The target is Cas2, a CRISPR-associated endoribonuclease from Caldiarchaeum subterraneum. The site is a mostly helical surface where exposed hydrophobic side chains lie among charged ones, and the binder is a nanobody (VHH).

Target sequence: MSTKPTHILVIYDVSDDGRRFELAAALKRLGLTRVQRSAFVGPCTVALISDVKNVSRRIIDFSTDNVQIYPLTPASYRLRVVVGREFRDEDGDVAGGYVV

Starting binder: QVQLQESGGGLVQAGGSLRVSCAASGRTLSDYDMAWFRQAPGKEREFLAAMYWDGDTEYGDSVRGRFTISRDYAKNSVDLQLDGLRPEDTAVYYCAAYDLGYYGGEYRLLYYWGQGTQVTVSS

In silico complex, binder last:
């Protein structure tokens, strides 16, 4: 399996509804795909990681919130296991993931 | 630049319904992530609902199930249907348009606010 990451997983814990909306809005516009209410996936690039860090710093309250960015290898992404209902955004669209 | 104008506020009895509207001029609303907030006297501005540019929606915990955001393409507006109104819903309701701008070598959120519309719920 390749050890070179191809995707990033961005997860966050943001307590305020307004800041949470703003962070999700920024991540969507940066081209990441929502895979859970507080989780997004996008390509693993230096530019995208930098952009996610910068918008996160502008939006979050450092005393109550956090954002974590995990580089994922192709195996880590493609071999994920889904248990339960697949995530759908509030428009009913199926978010991310597929079965090999 | 986008300019936003809210309308549809007023006085309503508890348990009633009201529809507030946010009309845009200068740009189409489909270019923006749109959100509704409210602010009661002496309180912080509270997030209510959003419609992202891609059509996805999101609701604040206090209004989920009672308020519904929708888009009217013909009017270039984003509307918030307020159902099951309670006296504690009394506030000025604001719409906002959000965009992601590139300035100084980095992305920044840009946002534009309307002037607000008063909603008053009597017991």
């Amino acid at each position: 399996m390749s050890t070179k990451p191809t995707h990033i997983l961005v997860i966050y814990d943001v307590s305020d509804d307004g800041r949470r909306f703003e962070l999700a809005a920024a991540l969507k516009r940066l081209g990441l795909t929502r895979v859970q209410r507080s989780a997004f996936v996008g390509p693993c690039t230096v530019a995208l990681i930098s952009d996610v860090k910068n918008v996160s710093r502008r939006i979050i309250d450092f005393s109550t919130d956090n954002v974590q960015i995990y580089p994922l290898t192709p195996a880590s992404y493609r071999l994920r296991v889904v248990v339960g209902r697949e995530f759908r955004d509030e428009d009913g669209d199926v978010a991310g993931g597929y079965v090999v | 630049q986008v300019q936003l104008q809210e309308s549809g506020g007023g006085l309503v009895q508890a348990g009633g319904s009201l529809r507030v509207s946010c009309a845009a001029s200068g740009r189409t609303l489909s270019d923006y992530d749109m959100a509704w907030f409210r602010q009661a006297p002496g309180k912080e501005r509270e997030f209510l609902a959003a419609m992202y540019w891609d059509g996805d929606t999101e609701y604040g915990d206090s209004v989920r199930g009672r308020f519904t955001i929708s888009r009217d393409y013909a009017k270039n507006s984003v509307d918030l249907q307020l159902d099951g109104l309670r006296p504690e819903d009394t506030a000025v309701y604001y719409c906002a348009a959000y965009d992601l701008g590139y300035y100084g070598g980095e992305y920044r959120l840009l946002y534009y606010w309307g002037q607000g519309t008063q909603v008053t719920v009597s017991s």

Residues are numbered sequentially along each chain, not by an antibody scheme. Every structure here is a model, and every effect on binding is a computed judgment of that model's interface, not a measurement.

The starting binder gathers Phe47, Tyr52 and Tyr98 around the target's Phe21, while its acidic residues face the target's Lys28, Arg29 and Arg34. Each variant is built on the running best and compared with it. Edits always refer to the binder.

## Variant 1: Tyr111Phe

Checked in silico, Tyr111Phe looks like a large downgrade. Tyr111, in CDR3, has no steady contact with the target in the starting model, yet removing its hydroxyl leaves the binder without a reliable docked position. The contacts do not explain this, and the starting design remains the running best.

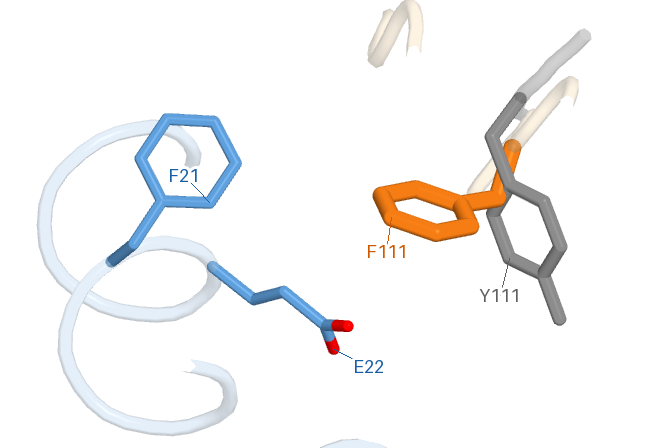
Tyr111Phe near the target's Phe21 and Glu22, with the old side chain gray, the new one orange and target residues blue. Here and below, any dashes link polar atoms that lie close in one sampled model; a bond that most other predictions lack is treated as absent in the text.

## Variant 2: Tyr52Arg + Tyr59Glu

Given Tyr52Arg + Tyr59Glu, the binder is predicted to bind much worse. In CDR2, Tyr52 lies against the target's Phe21, Ala24, Ala25 and Lys28, while Tyr59 makes no lasting contact. The variant has no convincing binding mode. Arginine may suit a hydrophobic patch bordered by lysine poorly, but either edit could be responsible, and neither is kept.

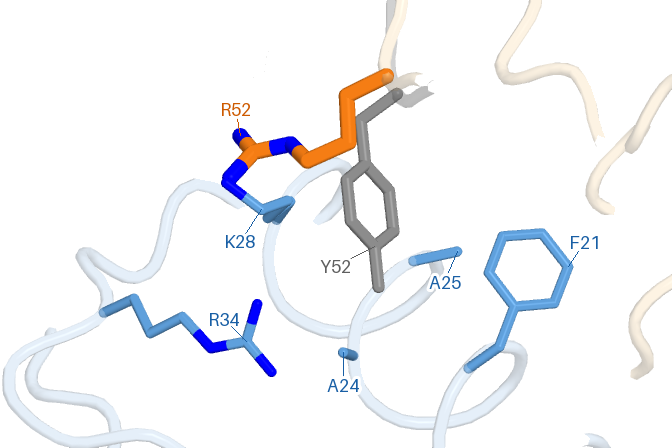
Tyr52Arg, laid onto the earlier design's pose, with the target's Phe21, Ala24, Ala25 and Lys28.

## Variant 3: Glu58Leu

If Glu58Leu were made, predicted binding would be compromised. The binder's Glu58, in CDR2, forms a salt bridge with the target's Arg34, whereas leucine rests against the target's Phe21. The binder's Tyr98 also loses touch with the target's Glu22. Added hydrophobic contact apparently does not repay these losses, and the edit is dropped.

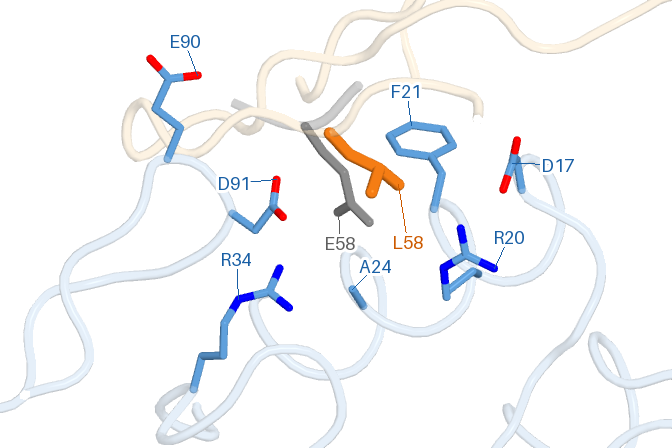
Glu58Leu among the target's Asp17, Phe21 and Arg34.

## Variant 4: Asp56Asn

The computed annotation for Asp56Asn is strongly affinity-reducing. Asp56, in CDR2, forms salt bridges with the target's Lys28 and Arg34, although it also sits near the like-charged Asp89. With asparagine, the model cannot place the binder confidently. Since the shape hardly changes, the negative charge is probably what matters. Asp56 stays.

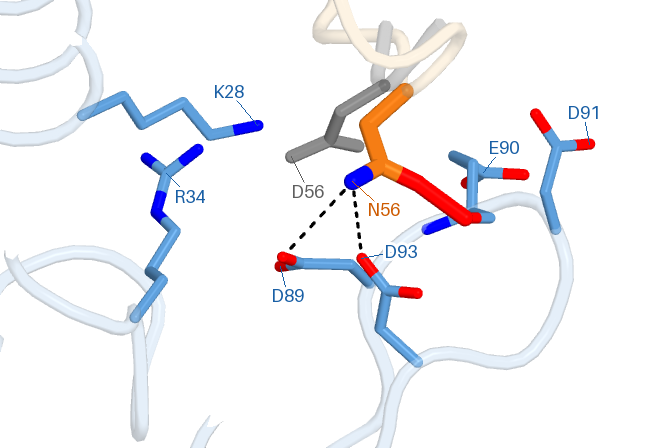
Asp56Asn beside the target's Lys28, Arg34 and Asp89.

## Variant 5: Glu58Gln + Arg108Glu

In silico, Glu58Gln + Arg108Glu looks like an upgrade. The binder's Gln58 gives up the salt bridge to the target's Arg34, but hydrogen-bonds to the backbone of the target's Asp17 and touches its Phe21. In CDR3, Arg108 lies against the target's Arg58, a like charge, while its glutamate replacement makes no steady contact. The binder's Tyr107 also gains a hydrogen bond to the target's Asp51.

Relieved repulsion and new hydrogen bonds could both contribute, so neither edit gets sole credit. The pair joins the running best.

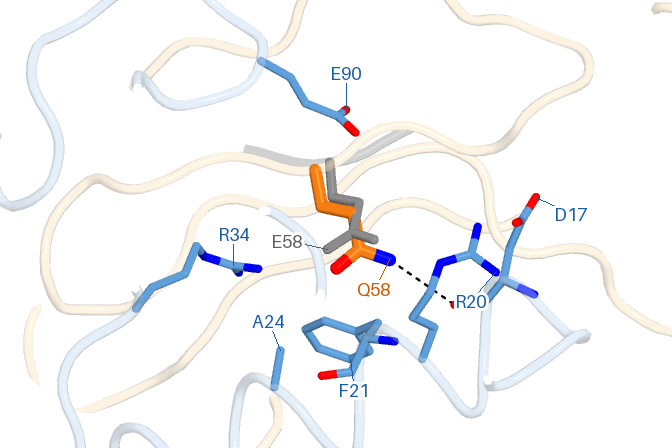
Glu58Gln with the target's Asp17, Phe21 and Arg34.

## Variant 6: Gln58Arg

If the binder is given Gln58Arg, it is expected to bind far worse. The new arginine abandons glutamine's contacts with the target's Asp17 and Phe21. It reaches a salt bridge with the target's Glu90, but comes close to the target's Arg34 and Arg37. Repulsion from these arginines plausibly outweighs the new pairing, so Gln58 stays.

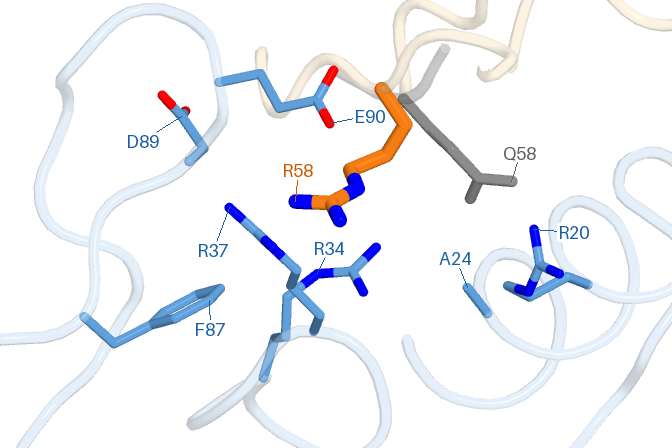
Gln58Arg near the target's Arg34, Arg37 and Glu90.

## Variant 7: Tyr52Ile + Asp99Asn

With Tyr52Ile + Asp99Asn, modelled binding would be severely compromised. Ile52 touches the same target residues as tyrosine. In CDR3, Asp99 has a salt bridge with the target's Arg29, which asparagine only grazes, and the binder's Leu100 loses contact with that arginine too. A weaker hold on Arg29 is a reasonable explanation, though the smaller side chain at 52 may share the cost. Neither edit is kept.

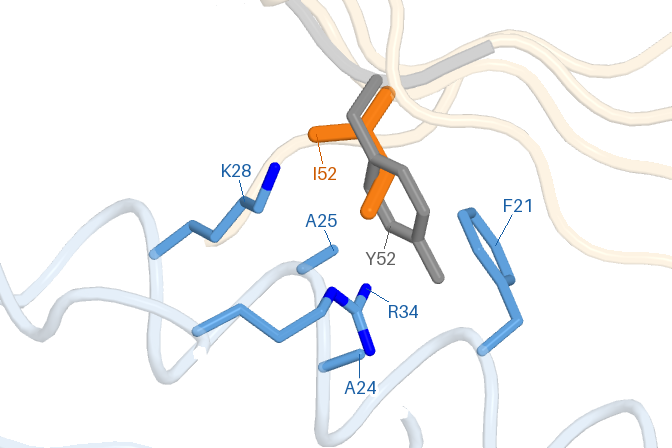
Tyr52Ile against the target's Phe21, Ala24, Ala25 and Lys28.

## Variant 8: Tyr98Phe

Tyr98Phe is annotated as affinity-enhancing in the prediction. Either ring at this CDR3 position sits against the target's Phe21, Glu22 and Ala25. Phenylalanine loses tyrosine's hydrogen bond to the Glu22 backbone, while its own backbone gains one to the target's Arg29. Without the hydroxyl, the ring may settle more comfortably on this largely nonpolar patch. Phe98 enters the running best.

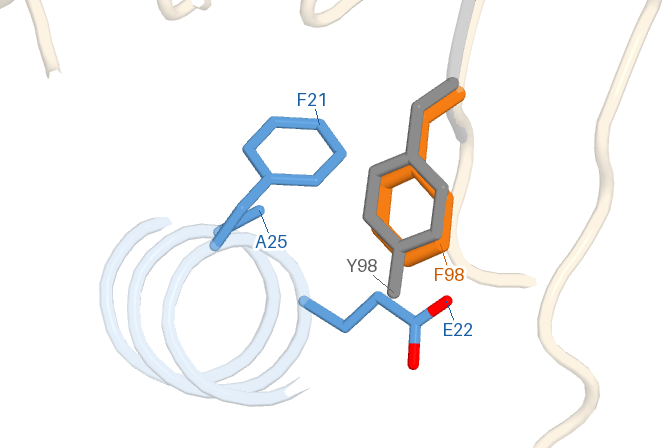
Tyr98Phe beside the target's Phe21, Glu22 and Ala25.

## Variant 9: Leu110Val

Checked computationally, Leu110Val looks like a wash. Neither side chain at this CDR3 position engages the target steadily, which fits the indifference to a modest change in size. The running best keeps Leu110.

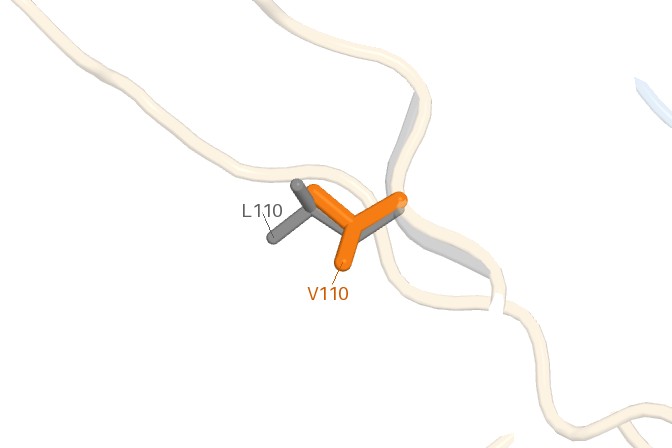
Leu110Val, with no target residue close enough to be drawn.

## Variant 10: Tyr52Arg + Leu100Phe

A binder given Tyr52Arg + Leu100Phe is predicted to bind much worse. In the running best, Tyr52 covers the patch around the target's Phe21, and Leu100 in CDR3 nestles against the target's Ala26, Arg29 and Val55. The variant yields no dependable pose. Tyr52Arg, shared with variant 2, is a suspect, but a bulkier ring at 100 could also interfere. Both edits are discarded.

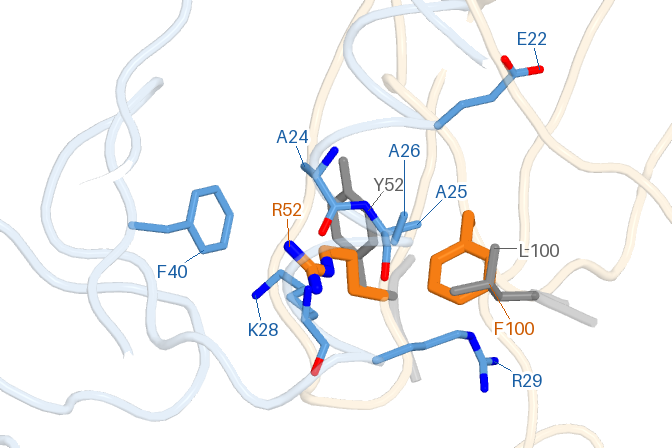
Leu100Phe + Tyr52Arg, laid onto the earlier design's pose, near the target's Ala25, Ala26, Lys28 and Arg29.

## Variant 11: Asp56Tyr

If Asp56Tyr were made, computed binding would suffer greatly. The salt bridges to the target's Lys28 and Arg34 disappear. Tyrosine instead lies against the target's Arg34, Asp89, Asp91 and Gly92, hydrogen-bonding to the Asp91 backbone, and the binder's Thr57 and Tyr59 form backbone hydrogen bonds with the target's Asp93. These new contacts seem a poor substitute for charge pairing, and Asp56 is retained.

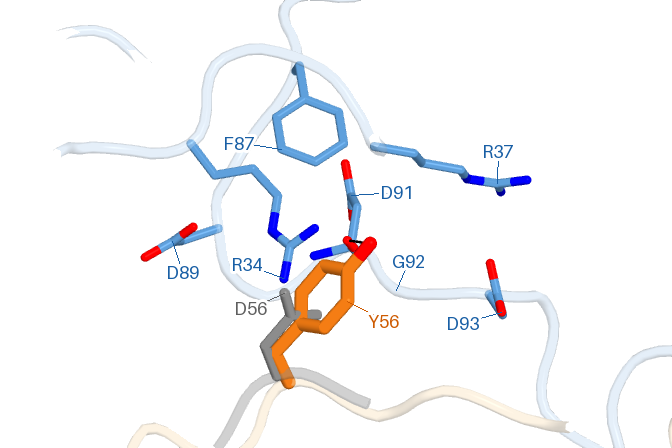
Asp56Tyr with the target's Arg34, Asp89, Asp91 and Gly92.

## Variant 12: Glu108Gln + Tyr111Gln

The predicted annotation for Glu108Gln + Tyr111Gln is affinity-neutral. The binder's Glu108 only brushes the target's Arg58, while Gln108 rests against it. In the current running best, Tyr111 contacts the target's Phe21 and hydrogen-bonds to its Glu22, whereas Gln111 hardly reaches Glu22. A gain at one position may offset a loss at the other, or both may matter little. The running best is unchanged.

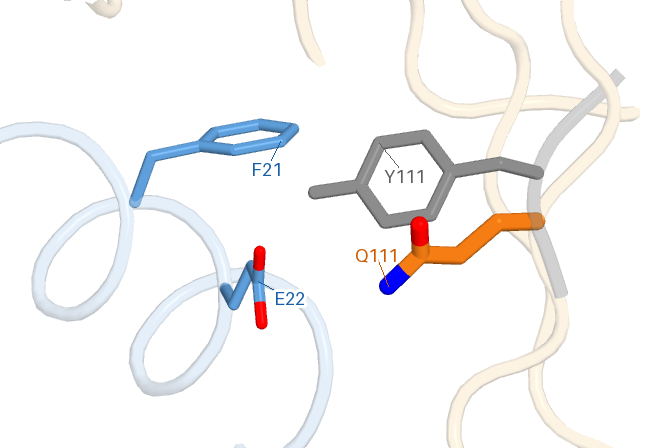
Tyr111Gln near the target's Phe21 and Glu22.

## Variant 13: Asp56Arg

In silico, Asp56Arg looks like a large downgrade. It puts a positive charge where aspartate pairs with the target's Lys28 and Arg34, and no trustworthy complex emerges. Together with the asparagine and tyrosine results, this suggests that the position needs its negative charge. The edit is dropped.

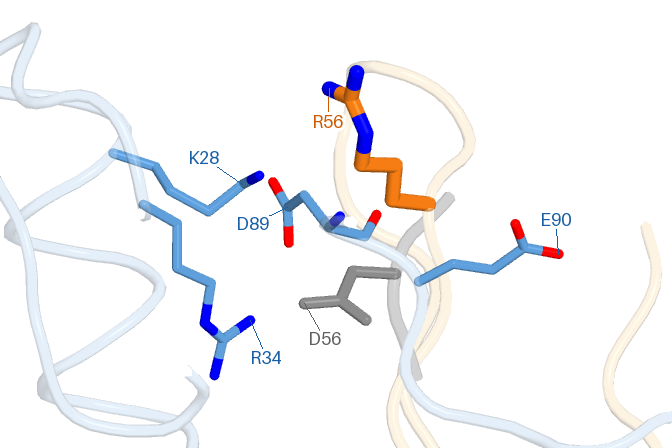
Asp56Arg beside the target's Lys28, Arg34 and Asp89.

## Variant 14: Tyr52Ser

Given Tyr52Ser, the binder is expected to bind far worse. Serine is too small to replace the ring that spans the target's Phe21, Ala24, Ala25 and Lys28, and the model finds no settled placement. This edit isolates position 52, and it suggests that covering the patch is important. Tyr52 stays.

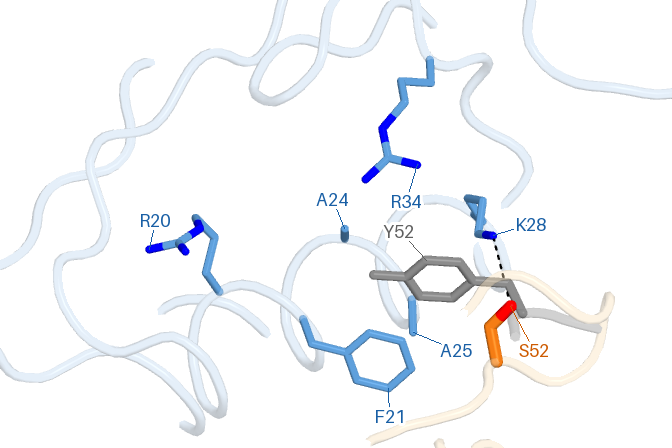
Tyr52Ser with the target's Phe21, Ala24, Ala25 and Lys28.

## Variant 15: Tyr52Trp + Tyr111Trp

If Tyr52Trp + Tyr111Trp were made, predicted binding would be compromised. Each tryptophan keeps its tyrosine's contacts, including the hydrogen bond from position 111 to the target's Glu22. However, the binder's Asp54 and Asp56 no longer lie snugly against the target's Lys28, and its Phe98 shifts from the target's Phe21 toward Ala26. Larger rings may displace their neighbors, though it is unclear which is responsible. Neither is kept.

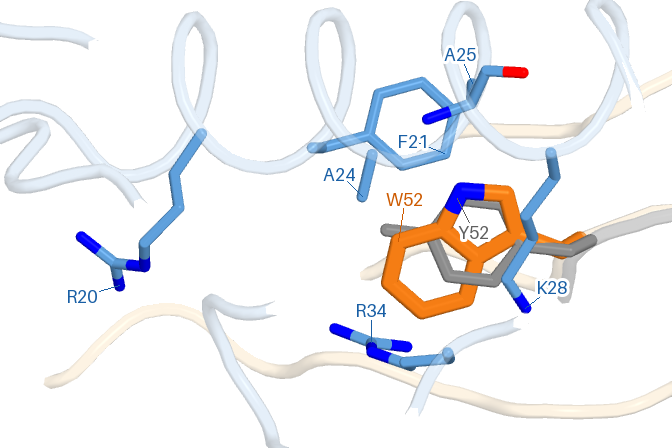
Tyr52Trp against the target's Phe21, Ala24, Ala25 and Lys28.

## Variant 16: Gln58Asp

The computed annotation for Gln58Asp is affinity-enhancing. Aspartate trades glutamine's contacts with the target's Asp17 and Phe21 for salt bridges to its Arg34 and Arg37. The binder's Asp56 and the backbone of Thr57 now engage Arg37 too, and its Asp61 pairs with the target's Arg20. A short acidic side chain seems to fit this basic cluster well, since the original glutamate pairs only with Arg34. The edit joins the running best.

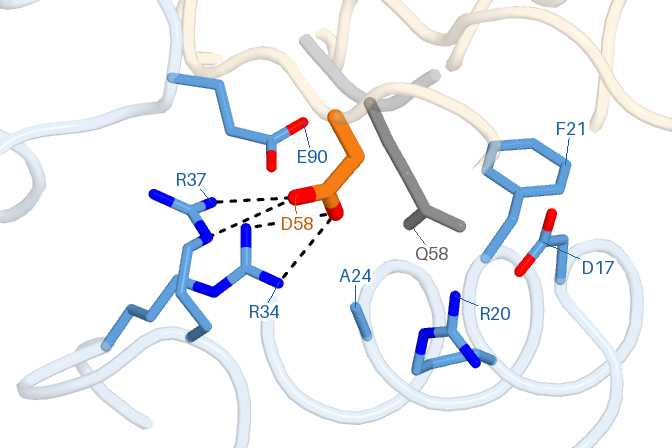
Gln58Asp with the target's Asp17, Phe21, Arg34 and Arg37.

## The design and its target

The overall best design carries Glu58Asp + Tyr98Phe + Arg108Glu. Its interface is modelled with confidence, and it is predicted to bind far better than the starting design.

Final binder: QVQLQESGGGLVQAGGSLRVSCAASGRTLSDYDMAWFRQAPGKEREFLAAMYWDGDTDYGDSVRGRFTISRDYAKNSVDLQLDGLRPEDTAVYYCAAFDLGYYGGEYELLYYWGQGTQVTVSS

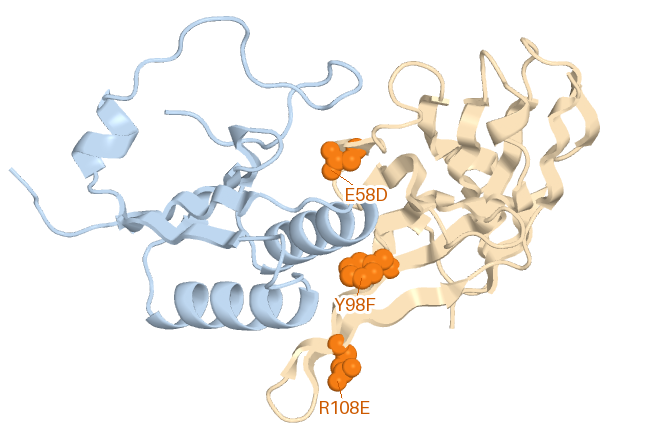
The whole final complex, with the target pale blue, the binder pale orange and the side chains that differ from the start as orange spheres.

The predictions favor aromatic cover for the target's Phe21 and nearby alanines, with tyrosine at binder position 52 and phenylalanine at 98. The binder's Phe47, Tyr107 and Leu109 extend the modelled contact surface, but are not varied here.

Around that patch, the predictions favor acidic side chains. The binder's Asp56 and Asp58 meet the basic cluster of the target's Lys28, Arg34 and Arg37, supported by Asp54. The binder's Asp33 and Asp99 hold the target's Arg29, although Asp99 is changed only alongside another edit. At binder position 108, facing the target's Arg58, glutamate or glutamine appears acceptable. Position 110 tolerates valine, while tyrosine is the cautious choice at 111.

The changes to avoid, by these predictions, are removing the charge at binder position 56, placing arginine at 56 or 58, placing leucine at 58, and stripping the ring from 52. Larger side chains and extra contacts do not by themselves improve predicted binding; this surface favors well-fitted rings at its center and negative charge along its basic rim.